# Side-chain replacements in a minibinder against a YdhG-like protein

The target is a bacterial YdhG-like domain-containing protein.

Target sequence: MEVSQLYEAKTTGTKRTTTPAKANKPKTHNDYLAAVTEDKRAALQKLRKAIKAAAPKAEECISYQLPAFRLNGKFLVAYGPGANHCGFYPGSVGQAFKKELKGYDTSKGTVRFSADKPLPAVLVRKLVRLRIEEKG

Starting binder sequence: GLEEKKRELKRLVKELGRELNKDEEAKEELGGPFEDVEDAVKSFVREASKSEEAYRKERRTLRATARDFLSVVADSDPEMAKILRRMLRVLRN

Predicted structure:
Amino acid sequence: MEVSQLYEAKTTGTKRTTTPAKANKPKTHNDYLAAVTEDKRAALQKLRKAIKAAAPKAEECISYQLPAFRLNGKFLVAYGPGANHCGFYPGSVGQAFKKELKGYDTSKGTVRFSADKPLPAVLVRKLVRLRIEEKG
Amino acid sequence: GLEEKKRELKRLVKELGRELNKDEEAKEELGGPFEDVEDAVKSFVREASKSEEAYRKERRTLRATARDFLSVVADSDPEMAKILRRMLRVLRN
Repeated sequence: MEVSQLYEAKTTGTKRTTTPAKANKPKTHNDYLAAVTEDKRAALQKLRKAIKAAAPKAEECISYQLPAFRLNGKFLVAYGPGANHCGFYPGSVGQAFKKELKGYDTSKGTVRFSADKPLPAVLVRKLVRLRIEEKG
Repeated sequence: GLEEKKRELKRLVKELGRELNKDEEAKEELGGPFEDVEDAVKSFVREASKSEEAYRKERRTLRATARDFLSVVADSDPEMAKILRRMLRVLRN
């Protein structure tokens, strides 16, 4: 018999690690994504993987409390959830891909997608490669 | 009233943008998240007066978006944090 089973039923989830997210600011993309809803997490992990594939030398970091990528110490791209969407922040490179981004909500430096319609990996790679070229 | 809220939100998001533009690193890294707030204000201004349901939806979205950005800047930019708290107060009801 596990004493922890008794405490769990009685203490109403005392050992839930996600509740005080504010007191434990994320230091990694994994920490950040652990606090994101499951559907958005899956879509953002797909985005993260596509970014890493396109920019294998880029380093993951948390910048301004957002999961970001830096290449040679300089900001490259970031991502994050929004209230009703997932956000990809590749800078203004999305302006060059209006046709491919048809069907997604875009702004000058932002590409938005729903958790159930993630950005195709090929498109993410095109955006990231152009962003690398801009930083070059 | 609603028109006063729209006017105040437009003013506050412009002020937020001006604060962001004072720091080139912040401007580059936070430009996208700022656009989320800016676009949520534009959506509120455009949609909130169409029905009570539309108002509640736009208010909920804008408040959530503003709270997200506040969490991003609260430790690093007190002036932007102040502006975002004002936006949340405008949207209290």

All structures and outcomes here are computed predictions rather than measurements, and real binding may differ.

## Trial 1

Problem: The starting design is the first baseline. What does S to A at position 43, in the binder's second helix, do?

Solution: Predicted affinity is about the same. Neither serine nor alanine keeps a steady contact with the target, so the lost hydroxyl probably matters little to the interface. S43 stays.

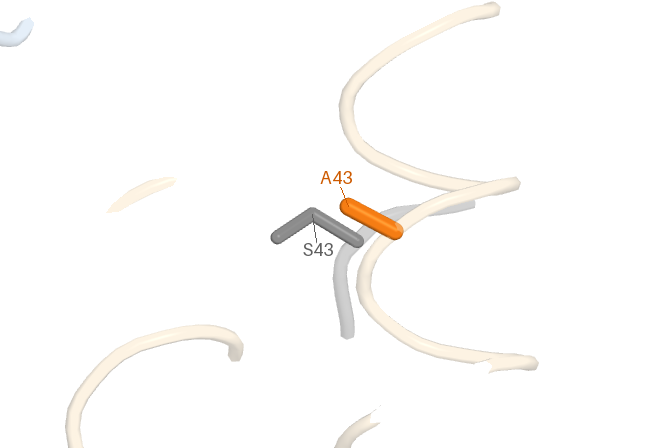
S to A at position 43, with the old side chain gray and the new one orange; target residues, blue elsewhere, are too distant to be drawn. Here and below, any dashes link polar atoms that lie close in one sampled model; some don't hold up in repeat predictions, and the text doesn't count them.

## Trial 2

Problem: How does the binder respond to E to L at position 25, also in helix 2?

Solution: The replacement is predicted to destabilize the complex greatly, and is dropped. Binder E25 forms a salt bridge with target R70, whereas the leucine variant cannot be placed reliably on the target. Leucine's side chain offers neither charge nor hydrogen bonds, which suggests that this site needs a polar group.

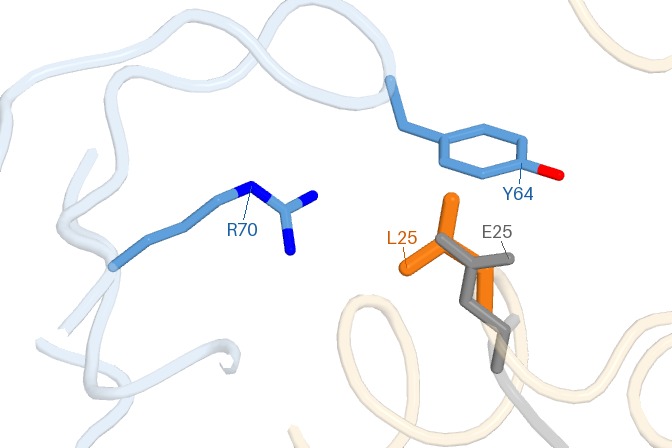
E to L at position 25, with target Y64 and R70.

## Trial 3

Problem: What follows from D to F at position 23, in the loop before helix 2?

Solution: Predicted affinity is far lower, so D23 remains. The aspartate only grazes target Y64, yet with phenylalanine the binding arrangement becomes uncertain. The contacts do not explain so large a loss.

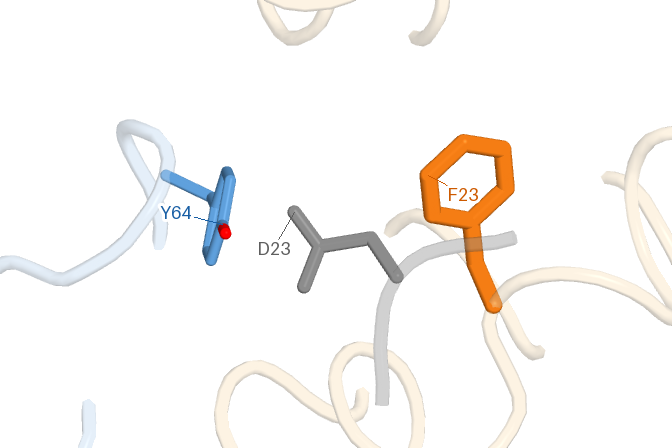
D to F at position 23 near target Y64, with the variant laid onto the baseline's pose.

## Trial 4

Problem: What is the effect of D to Q at position 36, in helix 2?

Solution: It is predicted to impair binding. Binder D36 makes a hydrogen bond to target Y89 and a salt bridge with target R112. Neutral glutamine keeps the hydrogen bond but loses the bridge, pointing to the negative charge as the useful feature. The baseline is unchanged.

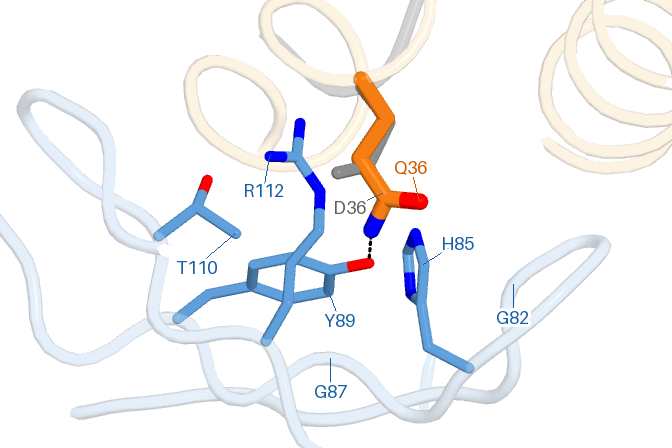
D to Q at position 36, with target residues including Y89, T110 and R112.

## Trial 5

Problem: What happens when helix 2 takes both E to A at position 35 and D to L at position 36?

Solution: The pair is predicted to impair binding severely and is discarded. Binder E35 rests against target S107 and K108, and hydrogen-bonds to the backbone of G109 and T110 and to the T110 side chain. Alanine cannot supply those bonds, nor can leucine replace the D36 salt bridge. No dependable bound structure emerges, and the loss cannot be assigned to either replacement alone.

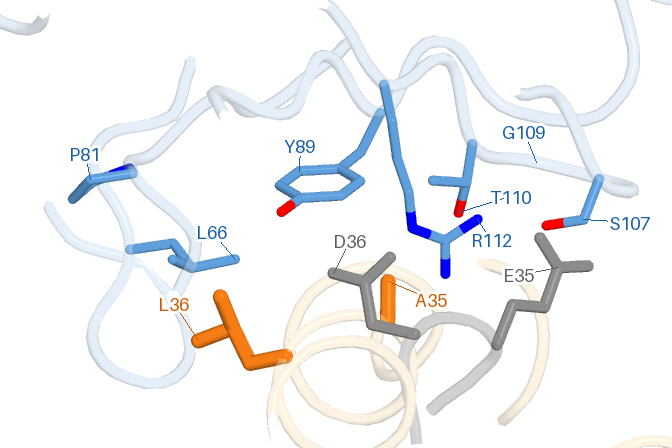
E to A at position 35 and D to L at position 36, with target residues including Y89, S107, T110 and R112.

## Trial 6

Problem: How does E to Q at position 28, in helix 2, compare with the baseline?

Solution: Predicted affinity is lower. Binder E28 lies against target F75 and forms salt bridges with R131 and K135 on a target helix. Glutamine is similar in size but uncharged, and merely brushes F75; binder E35 also loses its packing against target S107. The charge appears to anchor this side chain, and E28 is retained.

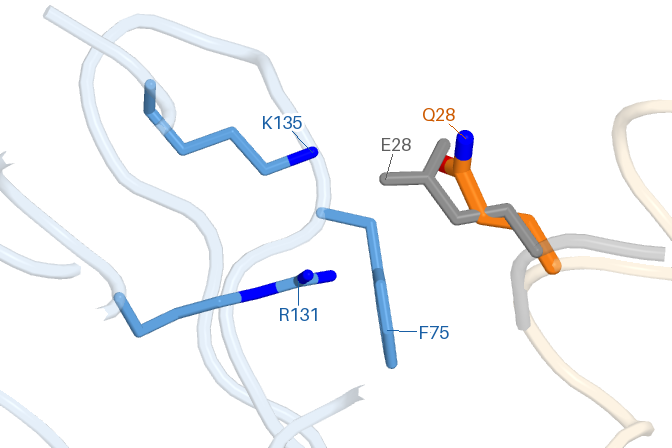
E to Q at position 28, with target F75, R131 and K135.

## Trial 7

Problem: What comes of E to L at position 35, in helix 2, with S to T at position 76, in helix 3?

Solution: Together they are predicted to destabilize the complex strongly, and neither is kept. In the baseline, S76 touches target Y64 and E35 hydrogen-bonds to target G109 and T110; the variant has no trustworthy placement. Losing the glutamate's bonds is a plausible cause, though the branched threonine may contribute.

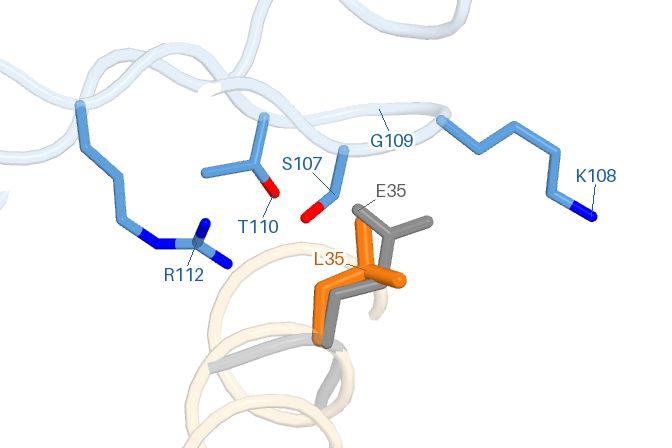
E to L at position 35, laid onto the baseline's pose beside target S107, K108, G109, T110 and R112.

## Trial 8

Problem: How does the design fare with D to V at position 36, in helix 2, and T to A at position 61, in helix 3?

Solution: Its predicted affinity is lower, so the baseline stands. These nonpolar side chains cannot reproduce the bonds from D36 to target Y89 and R112, or from T61 to target N84. The result agrees with trial 4, but the variant's docking is uncertain and the two effects cannot be separated.

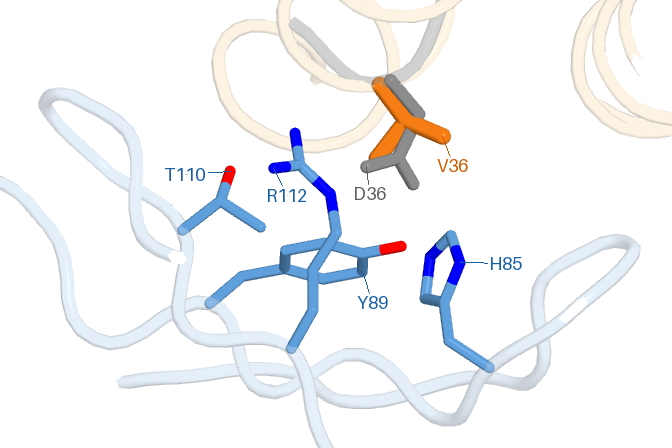
D to V at position 36, overlaid on the baseline's pose with target H85, Y89, T110 and R112.

## Trial 9

Problem: What do E to L at position 29 and G to I at position 32, both in helix 2, bring?

Solution: They bring a much lower predicted affinity and are set aside. Binder E29 hydrogen-bonds to target S63, nestles against Y64 and F75, and pairs with R70, while the binder's G32 backbone bonds to target T110. The variant finds no convincing fit. Lost polar bonds, crowding by isoleucine, or both could be responsible.

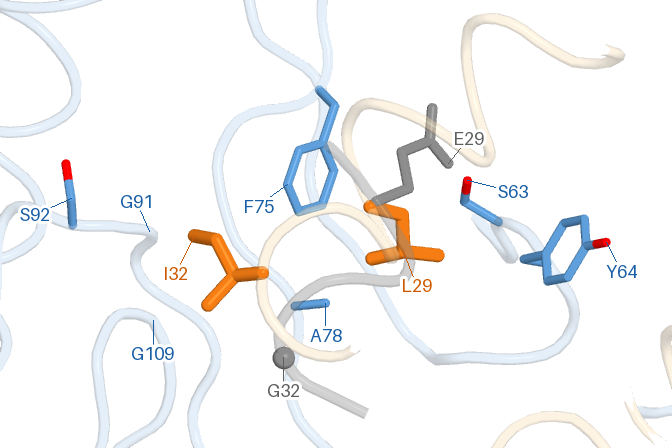
E to L at position 29 and G to I at position 32, with target residues including S63, Y64, F75 and G109.

## Trial 10

Problem: What does E to R at position 25, a charge reversal in helix 2, do?

Solution: It is predicted to improve binding, and R25 enters the baseline. The salt bridge with target R70 gives way to a hydrogen bond with target S63 and packing against Y64. These apparently outweigh having a like charge near R70. Given the result with leucine, a long side chain with a polar tip seems more important here than a negative charge.

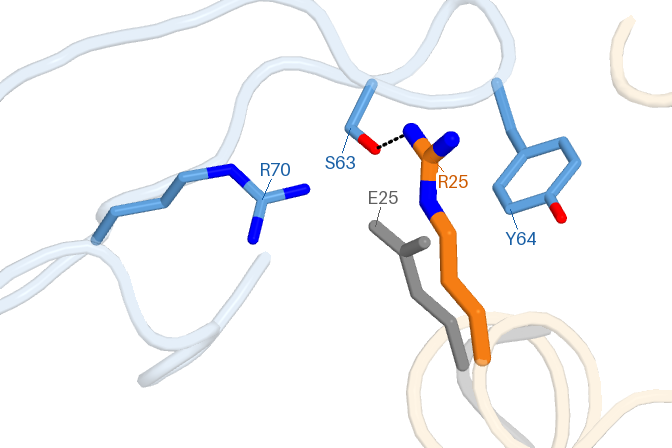
E to R at position 25 with target S63, Y64 and R70, the old binder laid onto the new pose.

## Trial 11

Problem: What results from G to K at position 17, in helix 1, with T to D at position 61, in helix 3?

Solution: The pair is predicted to stabilize the complex, and both are carried forward. In this baseline T61 only skims target N84, whereas D61 hydrogen-bonds to it through the binder's backbone. Binder D39 also gains packing against target R112. Position 17 has no lasting target contact either way, although lysine generally suits a helix better than glycine. Neither replacement can be credited alone.

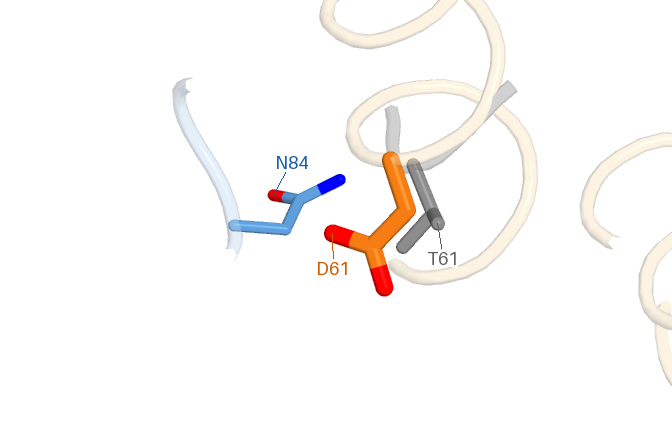
T to D at position 61, with target N84.

## Trial 12

Problem: How does S to N at position 71, in helix 3, affect the complex?

Solution: Predicted affinity is essentially unchanged. Both small polar side chains make only glancing contact with target Q65, so little seems to be gained or lost. The baseline keeps S71.

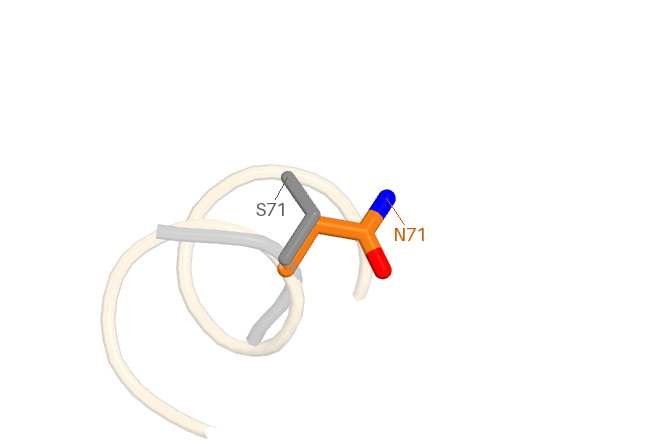
S to N at position 71, with no target residue close enough to be drawn.

## Trial 13

Problem: What happens with G to P at position 32, in helix 2?

Solution: Proline is predicted to impair binding severely, so G32 stays. Glycine's backbone hydrogen-bonds to target T110, while the variant has no well-defined bound position. Proline lacks a backbone amide hydrogen and tends to distort helices, either of which could spoil this close approach.

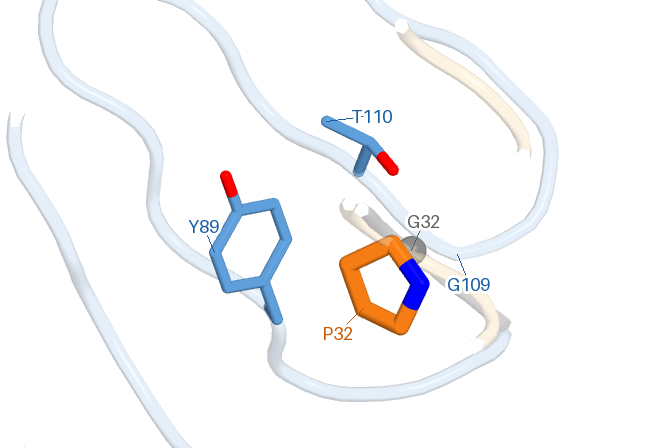
G to P at position 32, laid onto the baseline's pose with target Y89, G109 and T110.

## Trial 14

Problem: What is the effect of D to W at position 68, in helix 3?

Solution: Predicted affinity is higher, and W68 joins the baseline. Aspartate touches target G82 and hydrogen-bonds to the A83 backbone; tryptophan lies against both of these loop residues, whose small size probably leaves room for its broad ring. Binder P33 also gains packing against target L66. The added packing seems to outweigh the loss of the E35 backbone bond to target R112, the D36 bond to target Y89 and the packing of D39 against R112.

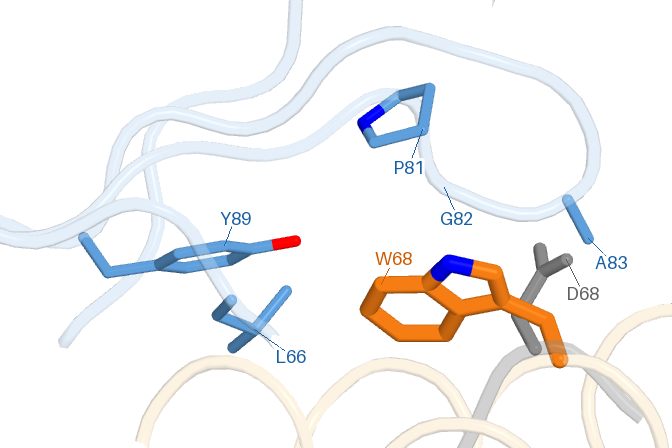
D to W at position 68, with target L66, P81, G82, A83 and Y89.

## Trial 15

Problem: What is the effect of D to W at position 36, in helix 2?

Solution: Predicted affinity is far lower, and D36 is retained. Tryptophan contacts target H85, C86, T110 and R112 and hydrogen-bonds to Y89, while binder W68 gains packing against target P81 and a bond to its backbone. But the salt bridge with R112 is gone. As with glutamine, the missing charge is a likely cause, and the extra contacts do not compensate.

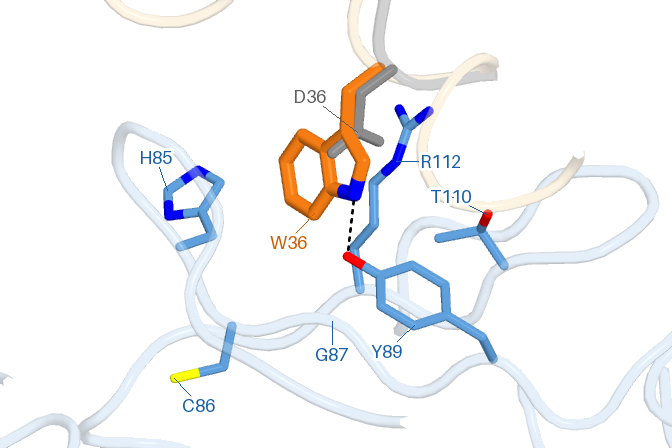
D to W at position 36, with target H85, C86, G87, Y89, T110 and R112.

## Trial 16

Problem: How does V to H at position 72, in helix 3, turn out?

Solution: It is predicted to destabilize the complex and is not adopted. Valine sits against target Y64 and L66. Histidine keeps both, touches Q65 and bonds to its backbone, so the contacts alone do not explain the loss. Perhaps a larger, polar ring suits this hydrophobic patch less well.

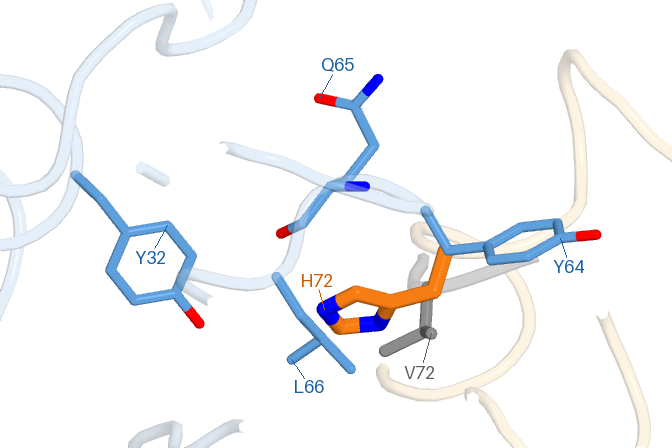
V to H at position 72, with target Y32, Y64, Q65 and L66.

## Trial 17

Problem: What follows from A to M at position 26 and P to Y at position 33, both in helix 2?

Solution: The combination is predicted to impair binding greatly, leaving the baseline as it is. Binder A26 scarcely reaches target Y64, and P33 fits against target L66 and Y89. With both enlarged, the binder cannot be positioned with confidence. Crowding is plausible, but it could arise at either site.

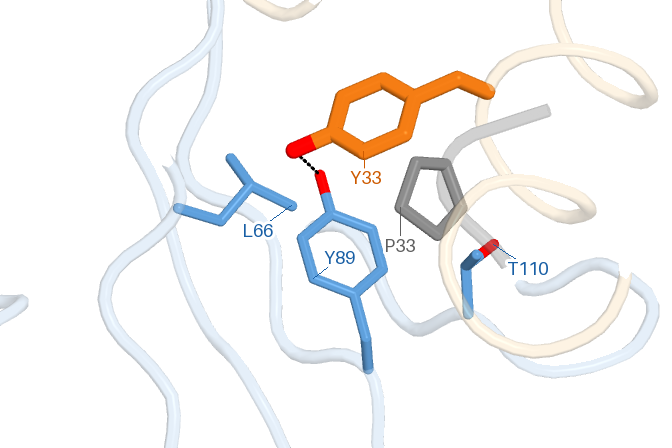
P to Y at position 33, with target L66, Y89 and T110.

## What the target wants from a binder

The best design in the series carries K17, R25, D61 and W68. Its interface is modelled with confidence, and its predicted affinity is far higher than that of the start.

Final binder sequence: GLEEKKRELKRLVKELKRELNKDERAKEELGGPFEDVEDAVKSFVREASKSEEAYRKERRDLRATARWFLSVVADSDPEMAKILRRMLRVLRN

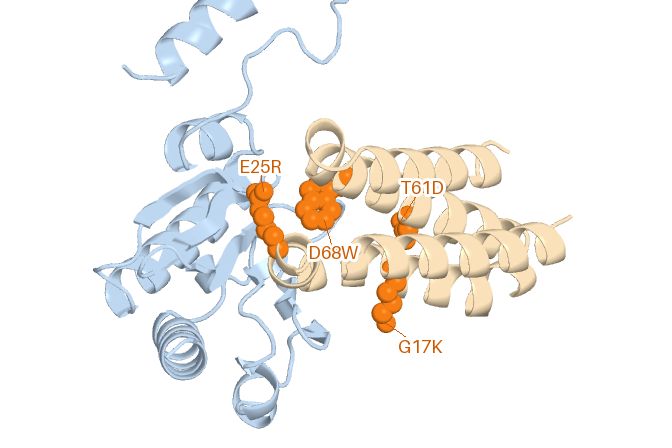
The whole final complex, with the target pale blue, the binder pale orange and side chains that differ from the start as orange spheres.

The predictions favor an interface carried by helices 2 and 3, with acidic side chains along helix 2. Binder E28 pairs with target R131 and K135, and binder D36 and D39 with target R112. Binder E35 hydrogen-bonds along target K108 to T110, and binder E29 to target S63. On helix 3, D75 pairs with target K25, though it, like D39, is never varied.

Around these acids, the predictions favor a long polar arginine at position 25, a broad aromatic ring at 68 over target G82 and A83, and compact residues at 32, 33 and 72. Binder K17 and D61 are supported only as a pair, and the evidence for positions 29, 33 and 35 also comes from paired replacements.

They argue against removing the charge at 28 or 36, and against phenylalanine at 23, leucine at 25, proline at 32 or histidine at 72. Added bulk is favored over the target's small loop residues, but not at the cost of the salt bridge with target R112.